# Editing a nanobody against a DUF2007 domain-containing protein

The target was a DUF2007 domain-containing protein from Verrucomicrobiota.

Target sequence: MKLFYTGPAVNAEMLLMMLEKHGIVGTQEFVDPSLPDDGDLNRETKVLVPEKEYERAHQLFYGEKEGEL

Starting nanobody, numbered sequentially along the chain: EVQLVESGGGLVQPGGSLTLSCAASGSTIIFDAMAWYRQAPGKKRELVAGIISGVGTAYMDSVKGRFTISRDNAKNSVYLQMNSLRAEDTAVYYCAALVFSGPSSYSYWGQGTLVTVSS

Modelled complex:
Amino acid sequence: MKLFYTGPAVNAEMLLMMLEKHGIVGTQEFVDPSLPDDGDLNRETKVLVPEKEYERAHQLFYGEKEGEL
Amino acid sequence: EVQLVESGGGLVQPGGSLTLSCAASGSTIIFDAMAWYRQAPGKKRELVAGIISGVGTAYMDSVKGRFTISRDNAKNSVYLQMNSLRAEDTAVYYCAALVFSGPSSYSYWGQGTLVTVSS
């Protein structure tokens, strides 16, 4: 698993849902896992993807915007 | 200052339909994504549907085939068409606008609009 994104939990959940739709099974974990899960959607969260999917995931969310810049 | 304003909530019978709208105002910020969350009494706020620019749409399993998210970028607005409504869809629905680009990520939230599905 390779780190793909770090940001608020709300953003991480959205990325994970969209990755799964495109056949990329990622995981999330809190940056500080010692704190209890209180449902705070602003809590800093990591999204990890399989190393073999990293470039496909990156192209899906970031690379496609290059044609629009 | 960015403001998100939800509308379209109300009371509907099971099997009915509603269309929720959310308009972002007070800024020309282009959001990377917009989403609908909901919170039922005694439950955590949960992601219902989302749309990411250049990527597509996604839905939680329990709403797939019943709800459709769409976006009008020119109006900085997002919509949720809810069909075949069930009692378990009763919740306050919140609009969120998300930025993933740049050195930091952030999100904006609306005030919520109540959807009640009851006979």
């Amino acid at each position: 698993m390779k780190l793909f994104y770090t940001g608020p939990a709300v953003n991480a959940e959205m990325l994970l849902m969209m990755l799964e739709k495109h056949g990329i099974v990622g995981t999330q974990e809190f940056v500080d896992p010692s704190l209890p899960d209180d449902g705070d959607l602003n809590r800093e969260t990591k999204v990890l993807v399989p190393e073999k999917e990293y470039e496909r995931a990156h192209q899906l969310f970031y690379g496609e915007k290059e044609g629009e810049l | 200052e960015v403001q998100l304003v939800e509308s379209g909530g109300g009371l509907v019978q099971p099997g009915g339909s509603l269309t929720l709208s959310c308009a972002a105002s007070g800024s020309t910020i282009i959001f990377d994504a917009m989403a609908w969350y909901r919170q039922a009494p005694g439950k955590k706020r949960e992601l219902v549907a989302g749309i990411i620019s250049g990527v597509g749409t996604a839905y939680m399993d329990s709403v797939k085939g019943r709800f459709t998210i769409s976006r009008d970028n020119a109006k900085n607005s997002v919509y949720l068409q809810m069909n075949s409504l069930r009692a378990e869809d009763t919740a306050v629905y919140y609009c969120a606008a998300l930025v993933f680009s740049g050195p930091s990520s952030y999100s904006y939230w609306g005030q919520g609009t109540l959807v009640t599905v009851s006979s």

All structures and effects described here were computed rather than measured, with each outcome resting on how a model rated the predicted interface.

## Round 1: G50Y/L98I

The paired edits G50Y/L98I were predicted to diminish binding. In the starting nanobody, G50 in CDR2 grazed target M14 and M18, while L98 in CDR3 packed against target V10 and M14. The variant could not be placed reliably, and the two effects could not be separated. The starting sequence remained the working design.

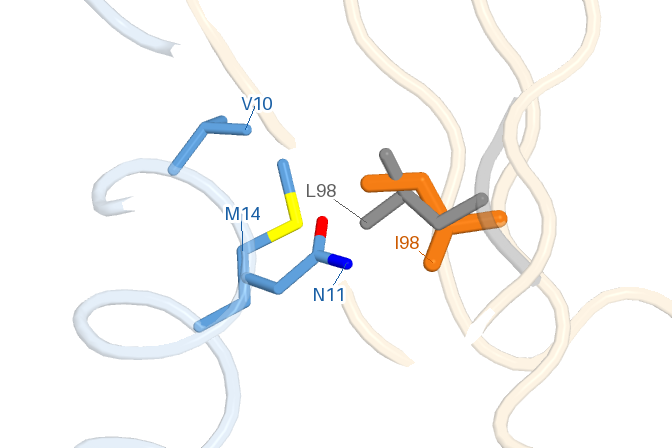
L98I beside target V10, N11 and M14, with the old side chain gray, the new one orange and target residues blue. The close-ups each come from a single predicted structure, whose polar contacts are dashed; the discussion ignores those that don't recur across predictions.

## Round 2: G54V

G54V, in CDR2, was predicted to be tolerated, with no clear gain. Valine packed against target E64, which glycine had only brushed, and binder A35 gained contact with target M14. Nonpolar contact with a charged side chain may have been worth little, and the edit was not kept.

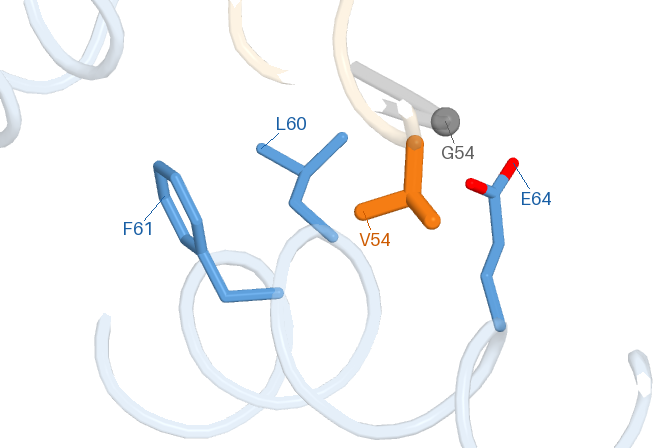
G54V with target L60, F61 and E64.

## Round 3: T57V

The predicted effect of T57V was neutral. This CDR2 position hydrogen-bonded to target K21 through its backbone, so the bond survived replacement of the threonine hydroxyl by a methyl group. The hydroxyl appeared dispensable, but the working design kept T57.

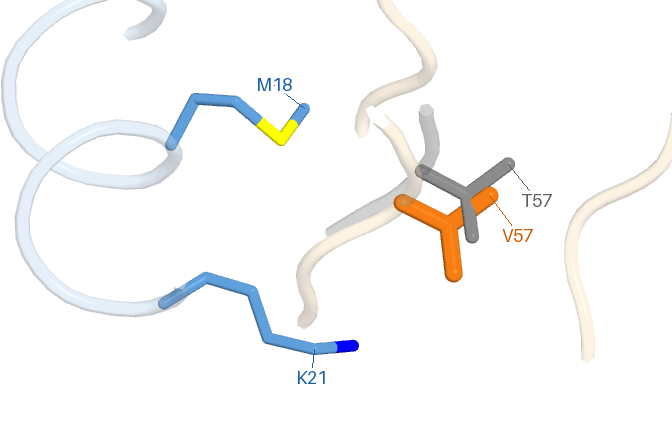
T57V near target M18 and K21.

## Round 4: I52M/F100Y

I52M/F100Y was predicted to boost binding. In CDR2, methionine covered the same hydrophobic target residues as isoleucine: M14, M18 and F61. In CDR3, tyrosine retained packing with target Y5 and N11, exchanged M14 and L15 for F61, and hydrogen-bonded to the N11 backbone. Binder A58 also reached target K21, and binder S105 reached target N11.

A flexible methionine and an added hydroxyl could each have improved the fit. Both edits entered the working design.

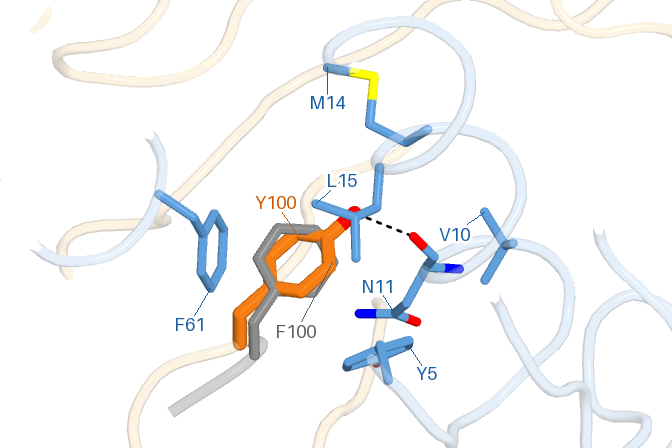
F100Y among target Y5, N11, M14, L15 and F61.

## Round 5: Y100S

Y100S made the nanobody far less likely to bind, by the model, and was rejected. No dependable pose emerged. Serine retained a hydroxyl but was presumably too short to replace the ring that had lain against target Y5, N11 and F61.

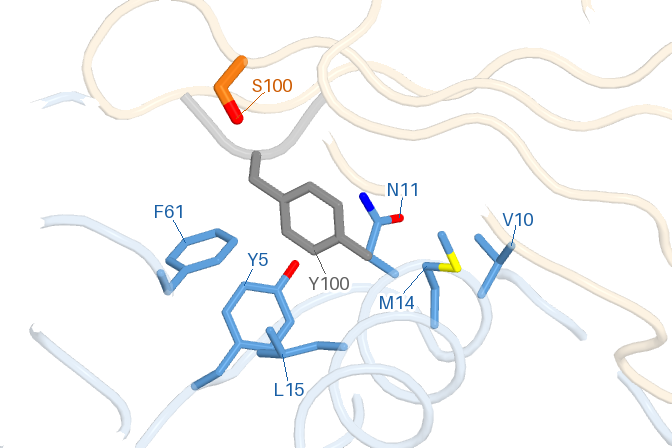
Y100S laid onto the earlier design's pose, near target Y5, N11 and F61.

## Round 6: S53H

S53H left predicted binding essentially unchanged. Neither serine nor histidine made a persistent target contact from this CDR2 position, so there was apparently little to gain or lose. Serine stayed.

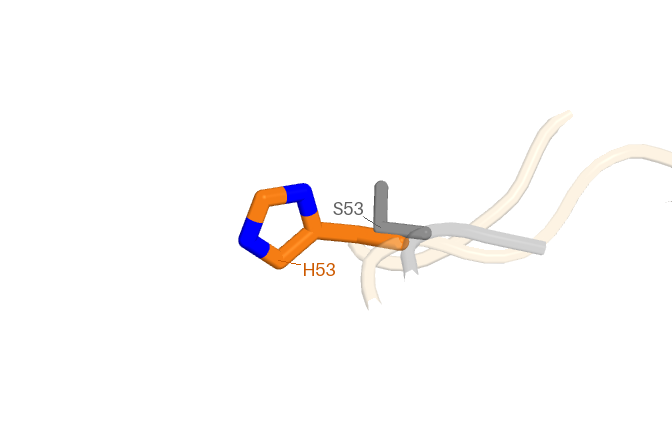
S53H, with no target residue close enough to draw.

## Round 7: Y100D

Y100D was predicted to be severely damaging, and Y100 was retained. The variant's placement was uncertain, but aspartate probably gave up the aromatic packing against target Y5 and F61 while bringing a charge into largely nonpolar surroundings.

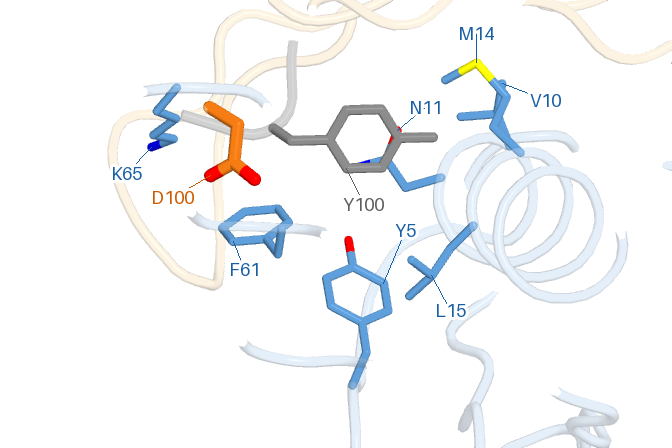
Y100D with target Y5, N11, F61 and K65.

## Round 8: A33W/M52I/Y106T

By the score, A33W/M52I/Y106T was inferior to the working design and was dropped. Beforehand, A33 in CDR1 had skimmed target M14, binder M52 had covered target M14, M18 and F61, and the backbone of Y106 in CDR3 had hydrogen-bonded to target N11. Tryptophan may have crowded the interface, but three simultaneous edits and no reliable pose left the cause open.

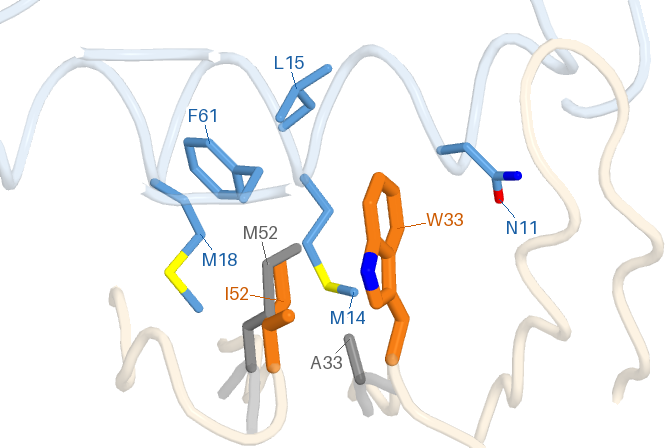
M52I and A33W near target M14, M18 and F61.

## Round 9: M52I/Y100I

The predicted effect of M52I/Y100I was strongly negative, and neither edit was kept. Both original side chains had packed against target F61, whereas the variant had no convincing placement. Although M52I may have contributed, the result suggested, alongside the serine and aspartate variants, that binder position 100 needed a broad aromatic ring more than hydrophobicity alone.

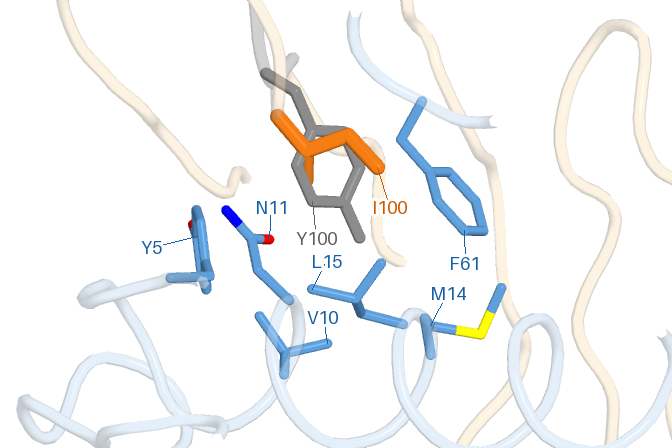
Y100I beside target Y5, N11, L15 and F61.

## Round 10: M52W

M52W was predicted to be tolerated, without benefit. Tryptophan preserved contact with target M18 and F61 and traded M14 for L15. This hydrophobic patch seemed able to accept large side chains of different shapes. The working design kept methionine.

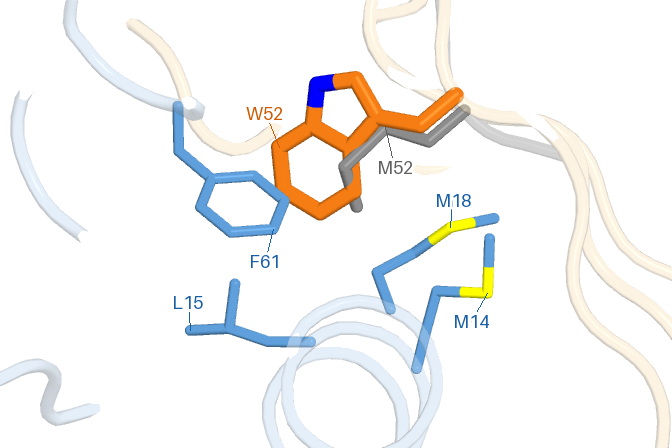
M52W against target M14, L15, M18 and F61.

## Round 11: M52I/A58W

M52I/A58W was predicted to diminish binding and was discarded. Isoleucine touched target M14 and M18 but lost F61. Tryptophan at CDR2 position 58 retained alanine's contacts with target M17 and M18 but lost K21, and binder S105 no longer packed against target N11. The added bulk thus reached no new partners, although either edit could have caused the decline.

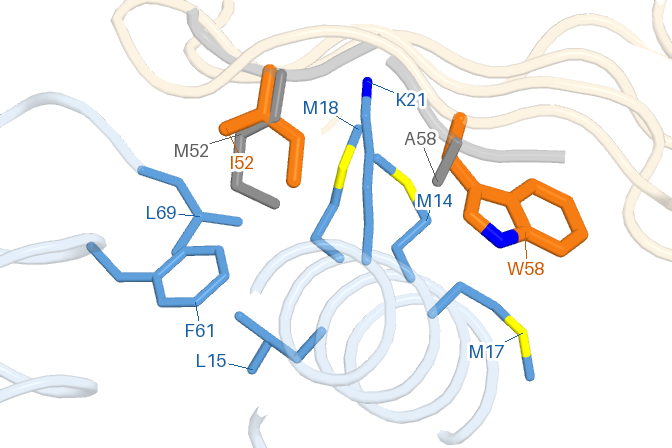
M52I and A58W with target M14, M17, M18, K21 and F61.

## Round 12: Y59N/L98N/Y106N

With Y59N/L98N/Y106N, the nanobody was less likely to bind, by the model. Position 59 in CDR2 stayed in marginal contact with target M17. Binder N98 hydrogen-bonded to target N11 but gave up leucine's packing against V10 and M14, while binder position 106 lost its backbone bond to target N11. The new polar contact plausibly failed to repay these losses. None of the edits was retained.

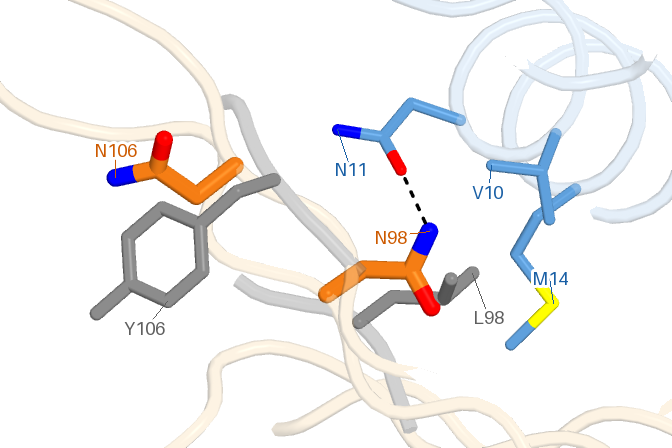
L98N and Y106N near target V10, N11 and M14.

## Round 13: G50Y

G50Y alone was far inferior by the score, so glycine stayed. It had sat just within reach of target M14, M17 and M18, and the tyrosine variant gave no trustworthy pose. The target helix probably lay too close to leave room for a ring, which could also explain round 1.

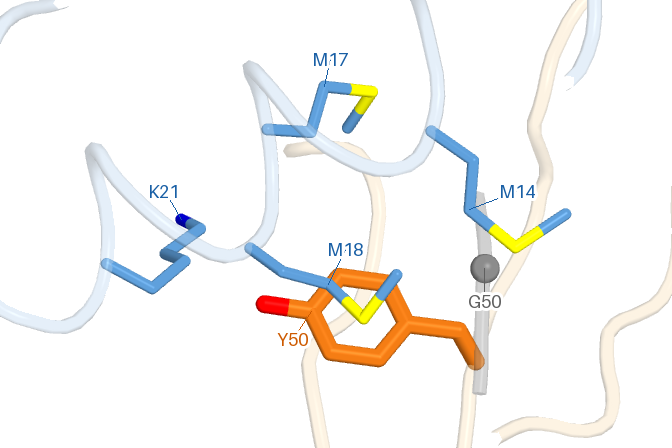
G50Y facing target M14, M17, M18 and K21.

## Round 14: A33G/S53R/Y59F

A33G/S53R/Y59F was predicted to boost binding greatly, and all three edits joined the working design. Unlike serine, binder R53 packed against E68 and L69 at the target's C-terminus. The faint contact of binder position 33 shifted from target M14 to L69, while position 59 still only brushed target M17. Elsewhere, binder R71 hydrogen-bonded to the target L69 backbone, and binder A35 and K44 met target M14 and G39, respectively.

Arginine's length and positive charge may have suited the acidic tail in a way that histidine had not, and glycine may have made room for that tail. No edit was tested alone, so the credit belonged to the set.

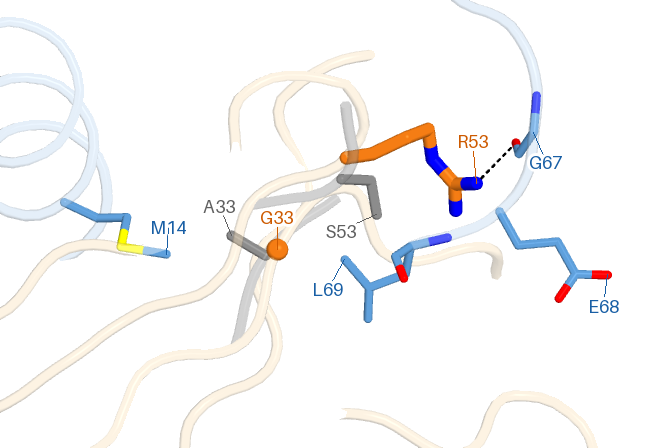
S53R and A33G with target M14, G67, E68 and L69.

## Round 15: T57G

T57G had a negative predicted effect and was not adopted. Its backbone bond to target K21 persisted, but binder V55 switched its backbone bond from target H22 to K21, and binder R71 lost its bond to target L69. Since valine had been tolerated at position 57, a branched side chain probably steadied CDR2 where glycine loosened it.

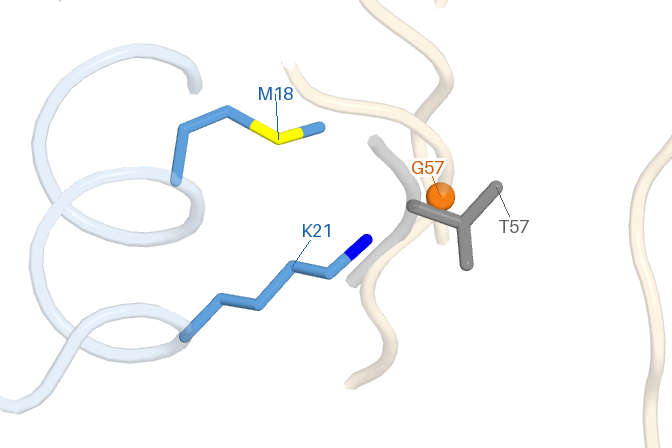
T57G beside target M18 and K21.

## Round 16: I51V

I51V was neither superior nor inferior by the score. Both side chains made only glancing contact from CDR2 with target M14, M18 and L69, consistent with a small role at the interface. Isoleucine was retained.

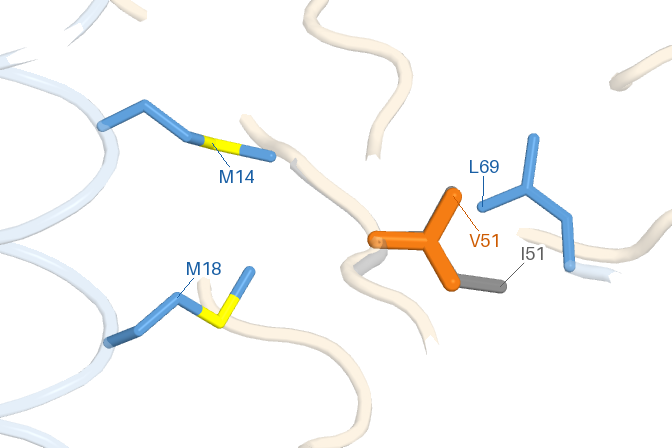
I51V near target M14, M18 and L69.

## Round 17: L98I

On its own, L98I was predicted to be advantageous and was carried forward. Leucine had by now packed only against target M14, whereas isoleucine reached V10, N11 and M14. Binder L47, M52 and V55 gained contacts with target M14, L15 and F61, respectively, although binder K44 lost contacts with target D37 and G39, and V55 its bond to target H22.

Branching nearer the backbone apparently fitted the target helix better. In round 1, G50Y may have masked this benefit, though the surrounding sequence also differed.

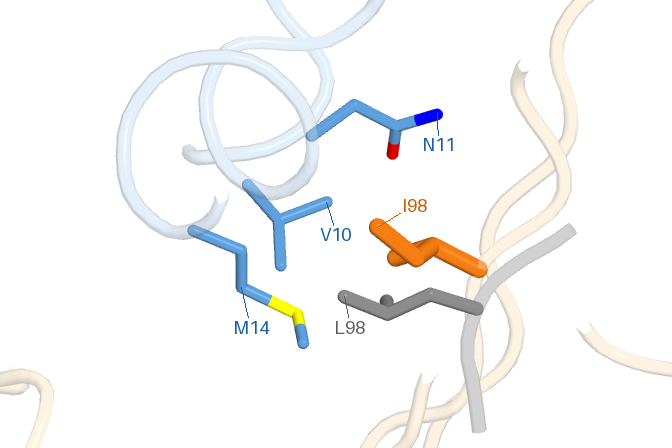
L98I against target V10, N11 and M14.

## Round 18: D32Y

D32Y was predicted to diminish binding sharply and was rejected. Aspartate in CDR1 had only grazed target L69, and tyrosine made no lasting contact. Binder M34, L47 and M52 lost packing with target L69, M14 and L15, respectively, while binder V55 and Y100 gained hydrogen bonds. The direct contacts did not explain so large an effect. D32 had formed a salt bridge with target K65 in the starting design, so its charge may have mattered, as may its influence on loop shape.

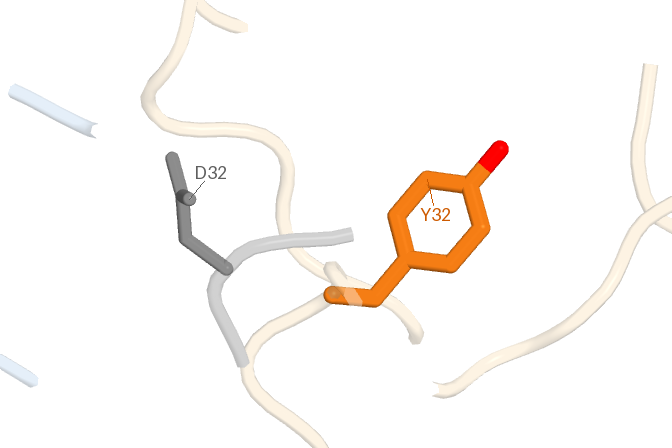
D32Y, with no target residue near enough to be shown.

## The final design and the target's predicted preferences

The best design came from round 17 and carried A33G/I52M/S53R/Y59F/L98I/F100Y. It was far superior to the start by the score, and its interface was predicted with confidence.

Final sequence: EVQLVESGGGLVQPGGSLTLSCAASGSTIIFDGMAWYRQAPGKKRELVAGIMRGVGTAFMDSVKGRFTISRDNAKNSVYLQMNSLRAEDTAVYYCAAIVYSGPSSYSYWGQGTLVTVSS

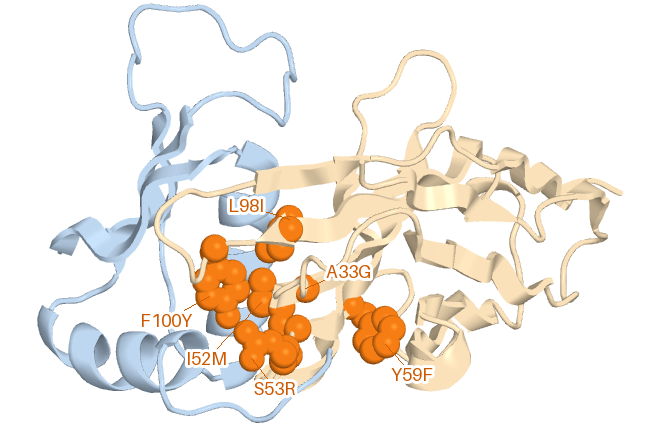
The final complex, with the target pale blue, the binder pale orange and side chains that differ from the start as orange spheres.

The predictions favored hydrophobic coverage of target V10, M14, L15, M17, M18 and F61, supplied by binder I98, V55, A58 and a large side chain at position 52, either methionine or tryptophan. Framework Y37, L47 and W109 extended this surface. An aromatic residue was favored at binder position 100, where tyrosine finally packed against target Y5, L15, F61 and Y62 and hydrogen-bonded to K65 and the F61 backbone.

Around this core, the backbones of binder V99 and Y106 bonded to target N11, and that of binder T57 to target K21. The target's E68 and L69 were held by binder M34, R53, R71 and N73, in a design combining R53 with G33 and F59.

The predictions argued against a bulky ring at binder position 50, loss of the ring at 100, glycine at 57 and tyrosine in place of D32. Less certainly, because they came with other edits, tryptophan at 33 or 58 and asparagine at 98 were also disfavored.